Mutating a nanobody against a Fis family regulatory protein

The surface this nanobody covers on its target, a bacterial regulatory protein of the Fis family, consists of two helical stretches and nearby loops. Leucines and prolines supply nonpolar patches, while polar side chains and exposed backbone offer hydrogen bonds. All structures and binding effects described here are model predictions, and experiments might show something different.

Target sequence: MPYDNEEDDEMELRPDPFEPLPESREGVSHQLRVAFLHLLKEGLGRTTAASQLGISNATLKRTMAKSRSFREAVKHVEQVRVDNLFTGLYVAALRGNTRAAMFLLSREKR

Starting nanobody: EVQLVESGGGVVQPGGSLRLSCVASRIILRLTVIAWYRQTPGNQRDWLATINEDDIINYADSVKGRFTVSRDNAKNTVYLQMNSLRPEDTALYYCRDNIRGYWGQGTLVTVSS

Computed backbone of the complex, before any changes:
Amino acid sequence: MPYDNEEDDEMELRPDPFEPLPESREGVSHQLRVAFLHLLKEGLGRTTAASQLGISNATLKRTMAKSRSFREAVKHVEQVRVDNLFTGLYVAALRGNTRAAMFLLSREKR
Amino acid sequence: EVQLVESGGGVVQPGGSLRLSCVASRIILRLTVIAWYRQTPGNQRDWLATINEDDIINYADSVKGRFTVSRDNAKNTVYLQMNSLRPEDTALYYCRDNIRGYWGQGTLVTVSS
Repeated sequence: MPYDNEEDDEMELRPDPFEPLPESREGVSHQLRVAFLHLLKEGLGRTTAASQLGISNATLKRTMAKSRSFREAVKHVEQVRVDNLFTGLYVAALRGNTRAAMFLLSREKR
Repeated sequence: EVQLVESGGGVVQPGGSLRLSCVASRIILRLTVIAWYRQTPGNQRDWLATINEDDIINYADSVKGRFTVSRDNAKNTVYLQMNSLRPEDTALYYCRDNIRGYWGQGTLVTVSS
């Protein structure tokens, strides 16, 4: 068996709002996983998003450990948020925000 | 079109109680996650409580013990029972489908002497 025990399988990011989802036997259902990702996109942290969906931290961690696709989707959303913030800093710098410009220039040493 | 409609808001004295209702069209509330939020002028919407399709209920610390969520599946309605109301509970209260992201229009609660 591979060292990695994760189940990388049935994650879909766009649920059909009119199709009932099967009951989850363990962890976070597909519908809740997609909703979790949407709440992360709105800017909520993992714990806050889980609470607003009725998901315990333990269940969330178990689901992320068990599903590589879900774990990678979560990390992707979080990275996109970082990238969007960086874009906002760049726009502010172009519009004359000197603190944003100095911050961005300090990252570009050479 | 999906619509969520809140009702039951009004004016009440401190220490009083109100029950808010959230009724939906074209969504079965038992099959989704319904959450209650409130908003005061100049502030972001604050999460208060959630009931999910497995009947797991979570509360924000600020309302735990005073607010209770319940669902009546026959009426396709979710309730927020608010007890021991304080002036700081004055706000516009919303229900939301946290699976699909739909918001209701809100119902105003005013707690004043």

Residues are numbered sequentially along each chain, not by an antibody convention. At the start, the nanobody's framework residues Tyr37 and Trp47, CDR1 residue Val33 and CDR2 loop gather around target residues Ser51 to Gly54. In CDR3, Arg96 forms a salt bridge with target Glu42, Ile99 rests on target Gln31 and Leu32, and Arg100 reaches target Pro17. Every mutation is in the nanobody, and each mutant is compared with the working design, the best so far.

1. Glu53→Asp is predicted to be helpful. In CDR2, the glutamate only grazes target Gln31 and Leu32, whereas the aspartate hydrogen-bonds to Gln31. The shorter side chain probably places the same charge where it can be used. Although Arg100 loses its packing on target Pro17, this mutant becomes the working design.

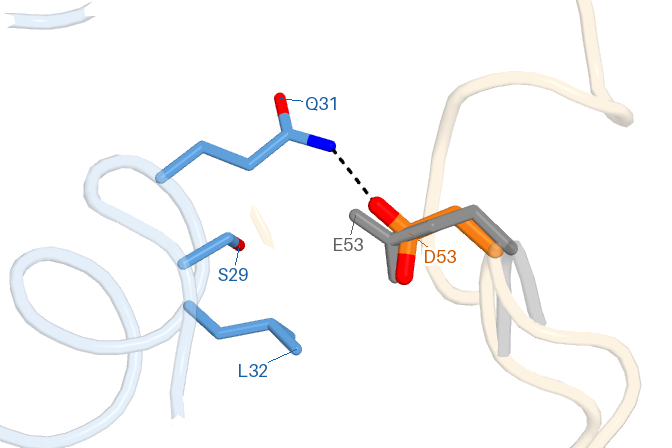
Glu53→Asp near target Ser29, Gln31 and Leu32, with the old binder laid onto the new pose, the old side chain gray, the new one orange and target residues blue. In every panel, a dashed line is a polar contact in that particular model; some don't hold up in repeat predictions, and the text doesn't count them.

2. With Asn52→Arg, the modelled interaction gets weaker. The arginine keeps this CDR2 position's hydrogen bonds to the backbone of target Leu53 and Gly54 and adds packing on target Leu32. However, the pose shifts, pulling Trp47 off target Ser51 and costing Thr50 its packing on target Gln52 and Leu53. In this setting the losses seem to outweigh the gain, and Asn52 stays.

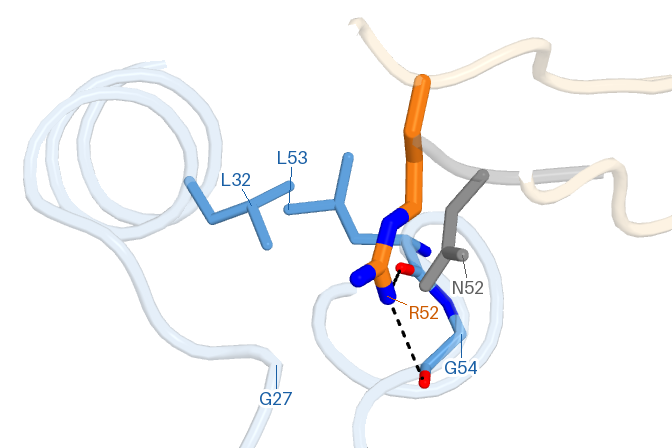
Asn52→Arg with target Leu32, Leu53 and Gly54.

3. Asn58→Val + Asn98→Leu + Ile99→Thr scores above the working design and replaces it. The asparagines give up hydrogen bonds to the backbone of target Ser51 and Gln52, respectively. Val58 in CDR2 makes only glancing contact, but in CDR3, Leu98 packs on target Leu39, and Thr99 stays against target Gln31 while gaining a backbone hydrogen bond to target His38. As the pose shifts, Tyr37 leaves target Gln52, and Val33 moves from target Leu53 onto Gln31, Leu32 and Ala35. Covering this largely nonpolar helix face plausibly helps, though no single mutation can be credited.

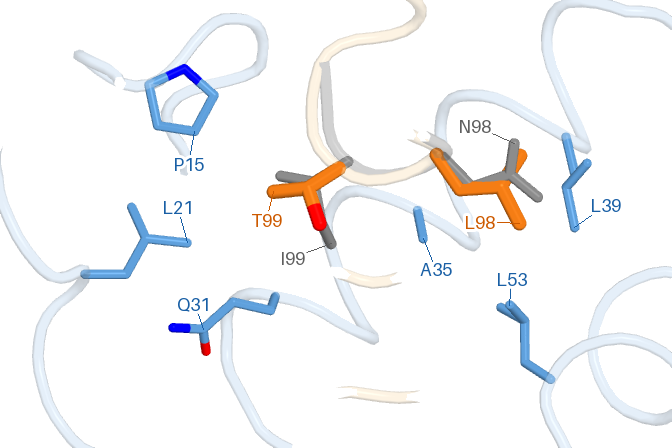
Ile99→Thr and Asn98→Leu near target Gln31, Ala35 and Leu39, with the old binder laid onto the new pose.

4. Val33→Tyr is predicted to be very harmful. The valine fits against target Gln31, Leu32 and Ala35, and with tyrosine the model finds no reliable binding arrangement. An aromatic ring is probably too large for this spot on the helix, so valine is retained.

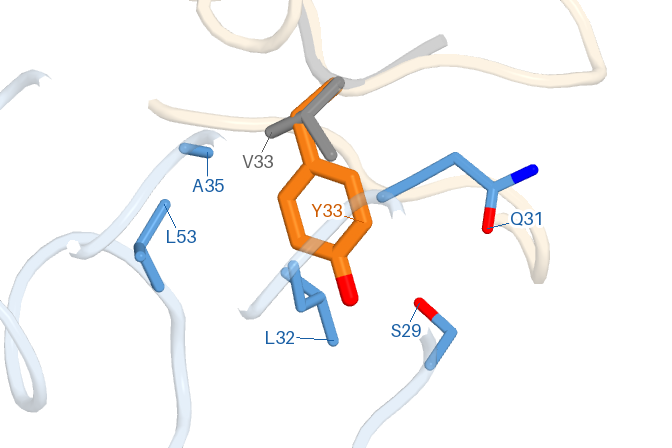
Val33→Tyr near target Gln31, Leu32 and Ala35, with the mutant laid onto the earlier design's pose.

5. Leu31→Tyr leaves the modelled interaction essentially unchanged. This CDR1 leucine brushes target Pro20 and Gln31; tyrosine packs on the proline and makes a backbone hydrogen bond to the glutamine. Rings often pair well with proline, but the added contacts bring no evident benefit, and the mutation is not adopted.

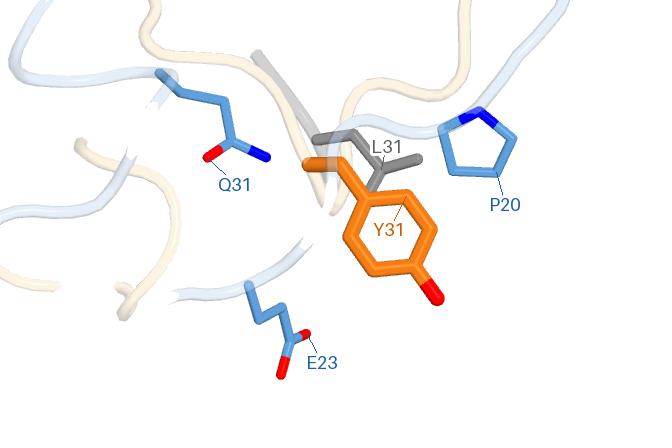
Leu31→Tyr with target Pro20, Glu23 and Gln31.

6. Leu31→Phe + Leu98→Tyr + Thr99→Ile scores far below the working design and is dropped. No dependable pose remains to preserve the contacts of Leu98 with target Leu39 or of Thr99 with target Gln31 and His38. Position 31 has already tolerated a ring, and position 99 began as isoleucine, so crowding by Tyr98 is a reasonable but unproven suspect.

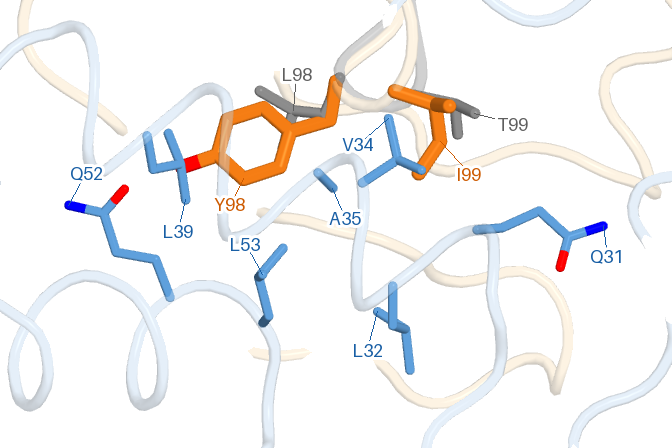
Thr99→Ile and Leu98→Tyr near target Gln31, Ala35 and Leu39, with the mutant laid onto the earlier design's pose.

7. Asp53→Ser + Leu98→Val makes the modelled interaction much weaker. In the working design, Asp53 now hydrogen-bonds to target Ser29 and lies against target Gln31, while Leu98 meets target Leu39. Both replacements are shorter and may fall short of these partners. The mutant has no trustworthy pose and is set aside.

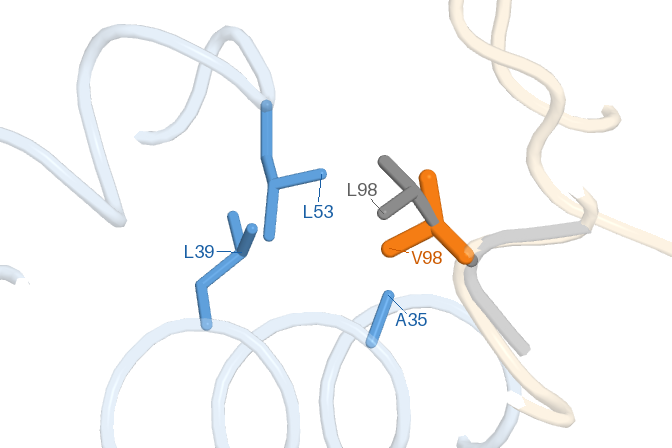
Leu98→Val near target Ala35, Leu39 and Leu53, with the mutant laid onto the earlier design's pose.

8. The combination Arg26→Val + Leu31→Gln + Val33→Phe is predicted to be severely harmful. It alters three CDR1 residues: one resting on target Phe18, one skimming target Pro20 and Gln31, and one seated on the helix. The model cannot place this mutant with confidence, and it is discarded. The ring at 33 may suffice to explain the result, as tyrosine alone has a similar effect.

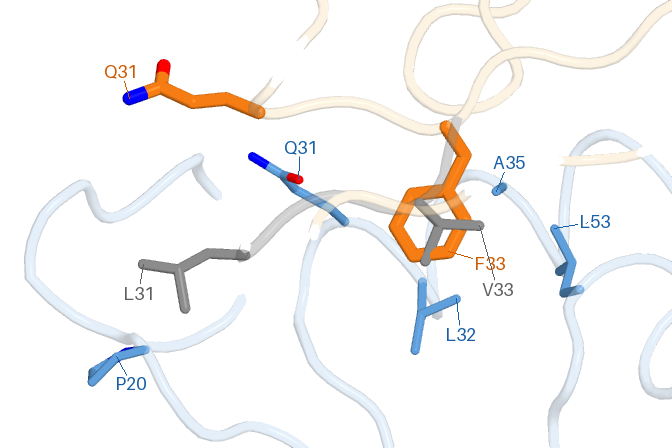
Val33→Phe and Leu31→Gln with target Pro20, Gln31, Leu32 and Ala35.

9. For Asp53→Asn + Val58→Leu, the modelled interaction weakens sharply. Leu58 packs on target Leu53 and Gly54, which valine scarcely reaches. Asn53 still lies against target Gln31 but lacks the hydrogen bond to target Ser29. Because asparagine nearly matches aspartate in shape, the charged carboxylate may be what matters, although Leu58 could share the blame. Neither is kept.

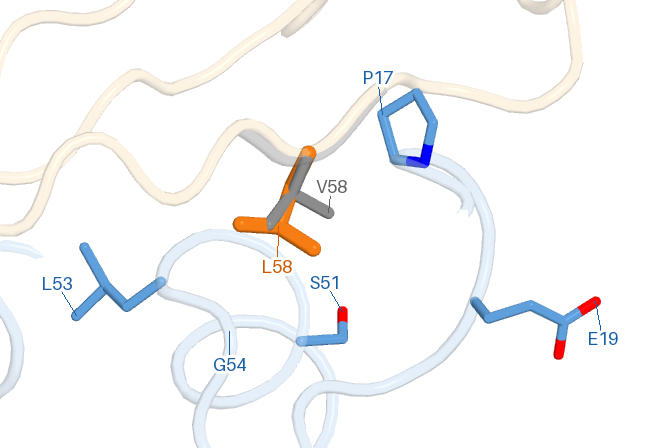
Val58→Leu near target Ser51, Leu53 and Gly54, with the old binder laid onto the new pose.

10. Ile27→Leu + Thr50→Lys + Arg96→Asn scores far below the working design. Ile27 has only slight contact with target Pro17, but Thr50 hydrogen-bonds to the backbone of target Gln52, and Arg96 pairs with target Glu42. Asparagine cannot form that salt bridge, and lysine may be too long for the threonine's place. With no credible pose to separate these causes, all three are dropped.

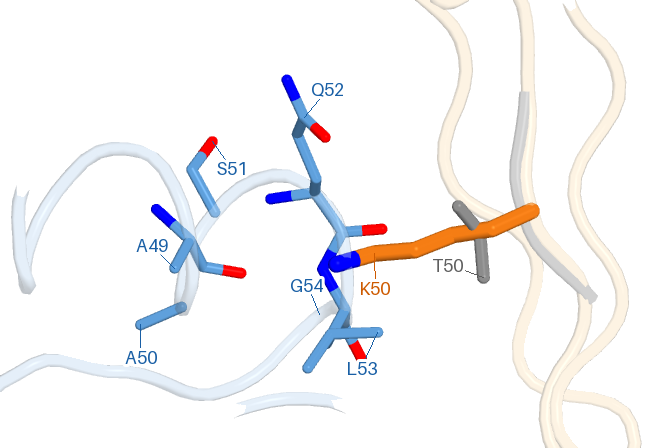
Thr50→Lys near target Ser51, Gln52 and Leu53, with the mutant laid onto the earlier design's pose.

11. Arg26→Trp is predicted to be strongly harmful. Arginine packs on target Phe18, whereas the tryptophan mutant settles into no convincing pose. A broad, rigid ring system may fit poorly beside this target loop, though one contact hardly explains so large an effect. Arg26 remains.

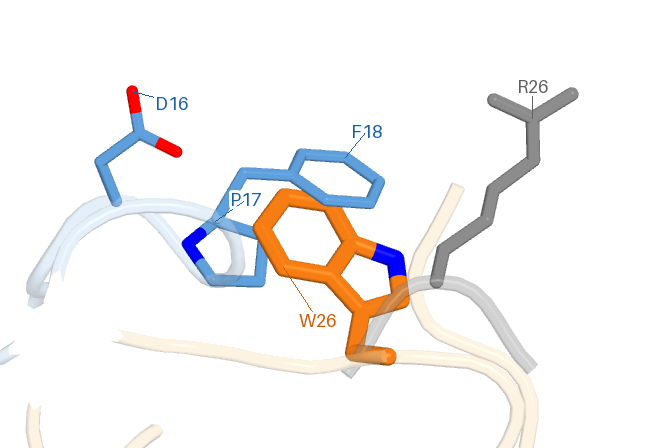
Arg26→Trp near target Asp16, Pro17 and Phe18, with the mutant laid onto the earlier design's pose.

12. With Thr50→Ile + Asp53→Glu, the modelled interaction becomes much weaker. Isoleucine lacks the hydroxyl that probably bonds to the backbone of target Gln52, and glutamate lengthens the side chain serving target Ser29. Either could disturb the fit of CDR2. The pose is left uncertain, and the working design stands.

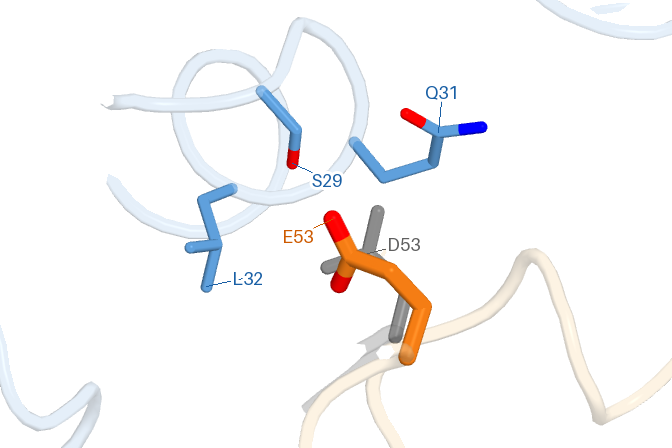
Asp53→Glu near target Ser29, Gln31 and Leu32, with the mutant laid onto the earlier design's pose.

13. Ile27→Phe is predicted to be harmless. The isoleucine's light touch on target Pro17 gives way to no consistent contact, while Leu98 picks up packing on target Ala35. Position 27 appears to contribute little, and with no clear gain, isoleucine stays.

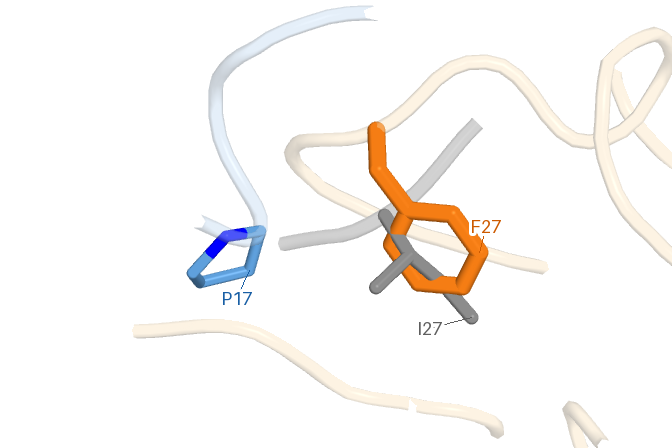
Ile27→Phe with target Pro17.

14. Arg26→Phe + Gly101→Thr scores below the working design. Phe26 does not maintain the arginine's contact with target Phe18. In CDR3, Thr101 packs on target His38, which glycine hardly reaches. One contact is traded for another, so the contacts do not reveal which mutation causes the decline. Both are left behind.

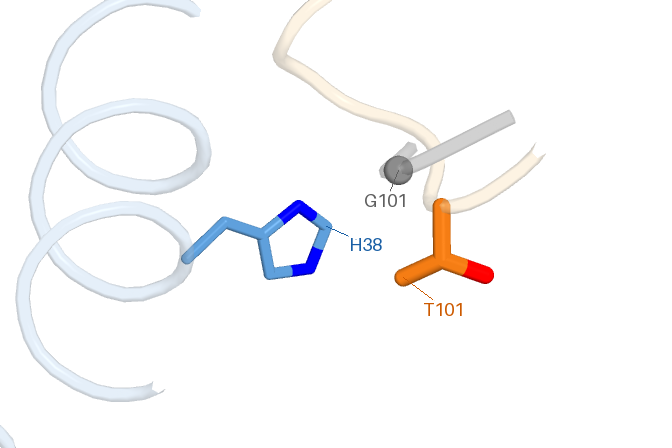
Gly101→Thr with target His38.

15. On its own, Asp53→Leu is predicted to be very harmful. Leucine still packs on target Gln31, but its side chain cannot hydrogen-bond to target Ser29. The pose shifts, and Val33 loses its contact with target Gln31. This single mutation suggests that the polar tip of Asp53 helps position the nanobody, and the aspartate is retained.

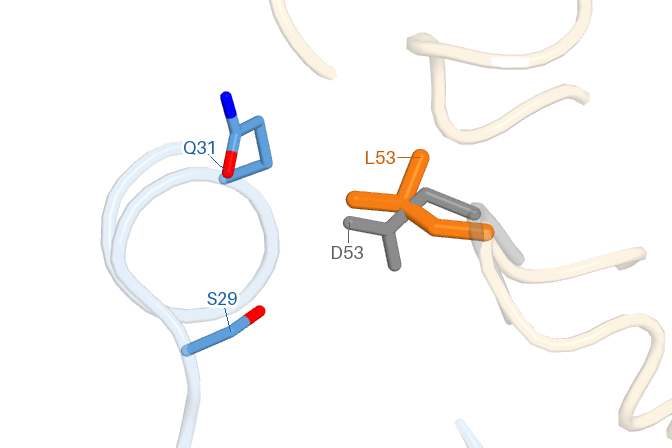
Asp53→Leu near target Ser29 and Gln31, with the old binder laid onto the new pose.

16. Thr50→Ser scores about level with the working design. Serine preserves the hydrogen bond to the backbone of target Gln52, suggesting that the hydroxyl does the work and threonine's methyl group is dispensable. The working design keeps threonine.

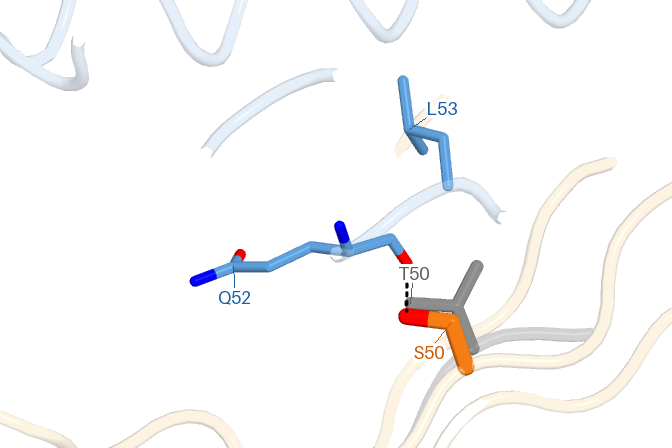
Thr50→Ser with target Gln52 and Leu53.

17. Thr99→Glu + Gly101→Asn greatly weakens the modelled interaction. Glu99 keeps the threonine's contacts with target Gln31 and His38 and adds target Val34, while Asn101 packs on target His38. Yet the pose shifts, separating Val33 from target Ala35 and breaking the bond between Asp53 and target Ser29. The long, charged glutamate may push the nanobody out of position. The pair is not adopted.

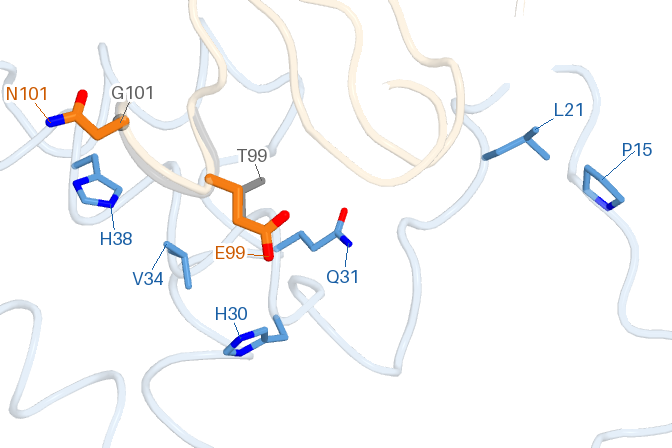
Thr99→Glu and Gly101→Asn with target Gln31, Val34 and His38.

18. Asn52→Arg + Gly101→Asn is predicted to be helpful and becomes the working design. By now Asn52 only packs on target Leu32; arginine keeps that contact and restores hydrogen bonds to the backbone of target Leu53 and Gly54. Asn101 packs on target His38, and Leu98 gains target Ala35. Both mutations have appeared in lower-scoring mutants, so context matters. The pose reached in mutant 3 may suit arginine better, and Glu99 now looks the likelier problem in mutant 17, but neither new residue can be credited alone.

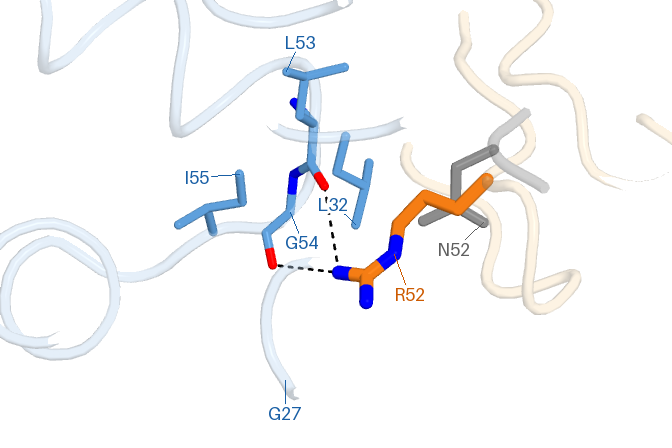
Asn52→Arg with target Leu32, Leu53 and Gly54.

19. Arg26→Met + Arg30→Asn + Leu31→Asn is predicted to be harmless, and the working design is unchanged. Met26 and Asn30 have no stable contacts, whereas Arg26 packs on target Phe18 and Arg30 grazes target Glu23. Asn31 only skims target Gln31, giving up the leucine's backbone hydrogen bond to it and its packing on target Glu23. These CDR1 contacts appear dispensable, so the tryptophan result at 26 probably reflects more than a lost contact.

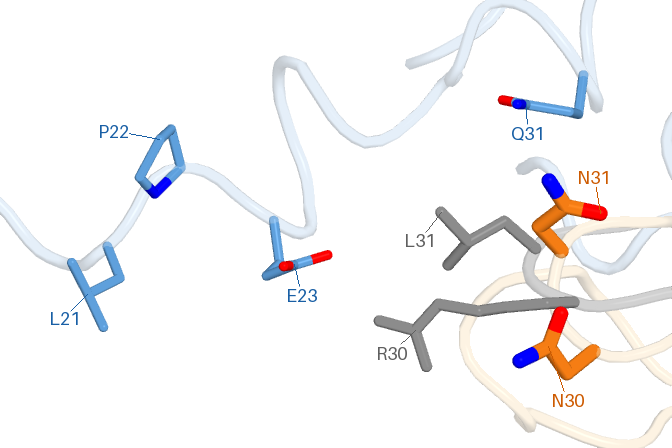
Leu31→Asn and Arg30→Asn with target Pro22, Glu23 and Gln31.

The best design overall is mutant 18, which carries Asn52→Arg + Glu53→Asp + Asn58→Val + Asn98→Leu + Ile99→Thr + Gly101→Asn. It scores far above the starting nanobody, and its interface is predicted with confidence.

Final nanobody: EVQLVESGGGVVQPGGSLRLSCVASRIILRLTVIAWYRQTPGNQRDWLATIRDDDIIVYADSVKGRFTVSRDNAKNTVYLQMNSLRPEDTALYYCRDLTRNYWGQGTLVTVSS

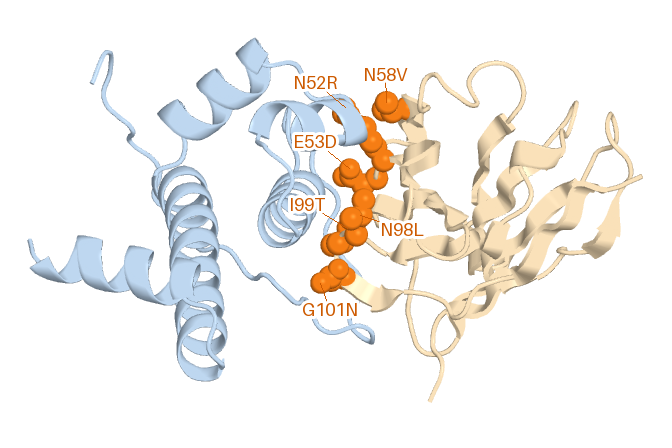
The whole final complex, with the target pale blue, the binder pale orange and side chains that differ from the start as orange spheres.

For this target, the predictions favor a close fit along the helix from Gln31 to Glu42. The nanobody supplies a small nonpolar valine at 33 against target Gln31, Leu32 and Ala35, and a leucine at 98 against target Ala35 and Leu39. Compact, polar Thr99 and Asn101 meet target Gln31 and His38, and Arg96 supplies a positive charge for target Glu42. Arg100 and Tyr102 also cover target Pro17, although their importance is untested.

In CDR2, the predictions favor aspartate at 53 for target Ser29 and a small hydroxyl side chain at 50 for the backbone of target Gln52. Arginine at 52 suits the backbone of target Leu53 and Gly54 in the final design, where it accompanies Asn101. Positions 27, 30 and 31 appear more permissive.

The clearest things to avoid are an aromatic ring at 33, tryptophan at 26 and leucine at 53. Other replacements at 53, resizing Leu98, glutamate at 99 and removing the hydroxyl at 50 or the charge at 96 are also suspect, though seen only in combinations. Above all, the predictions disfavor added contacts that displace Val33 and Asp53 from their partners on the target.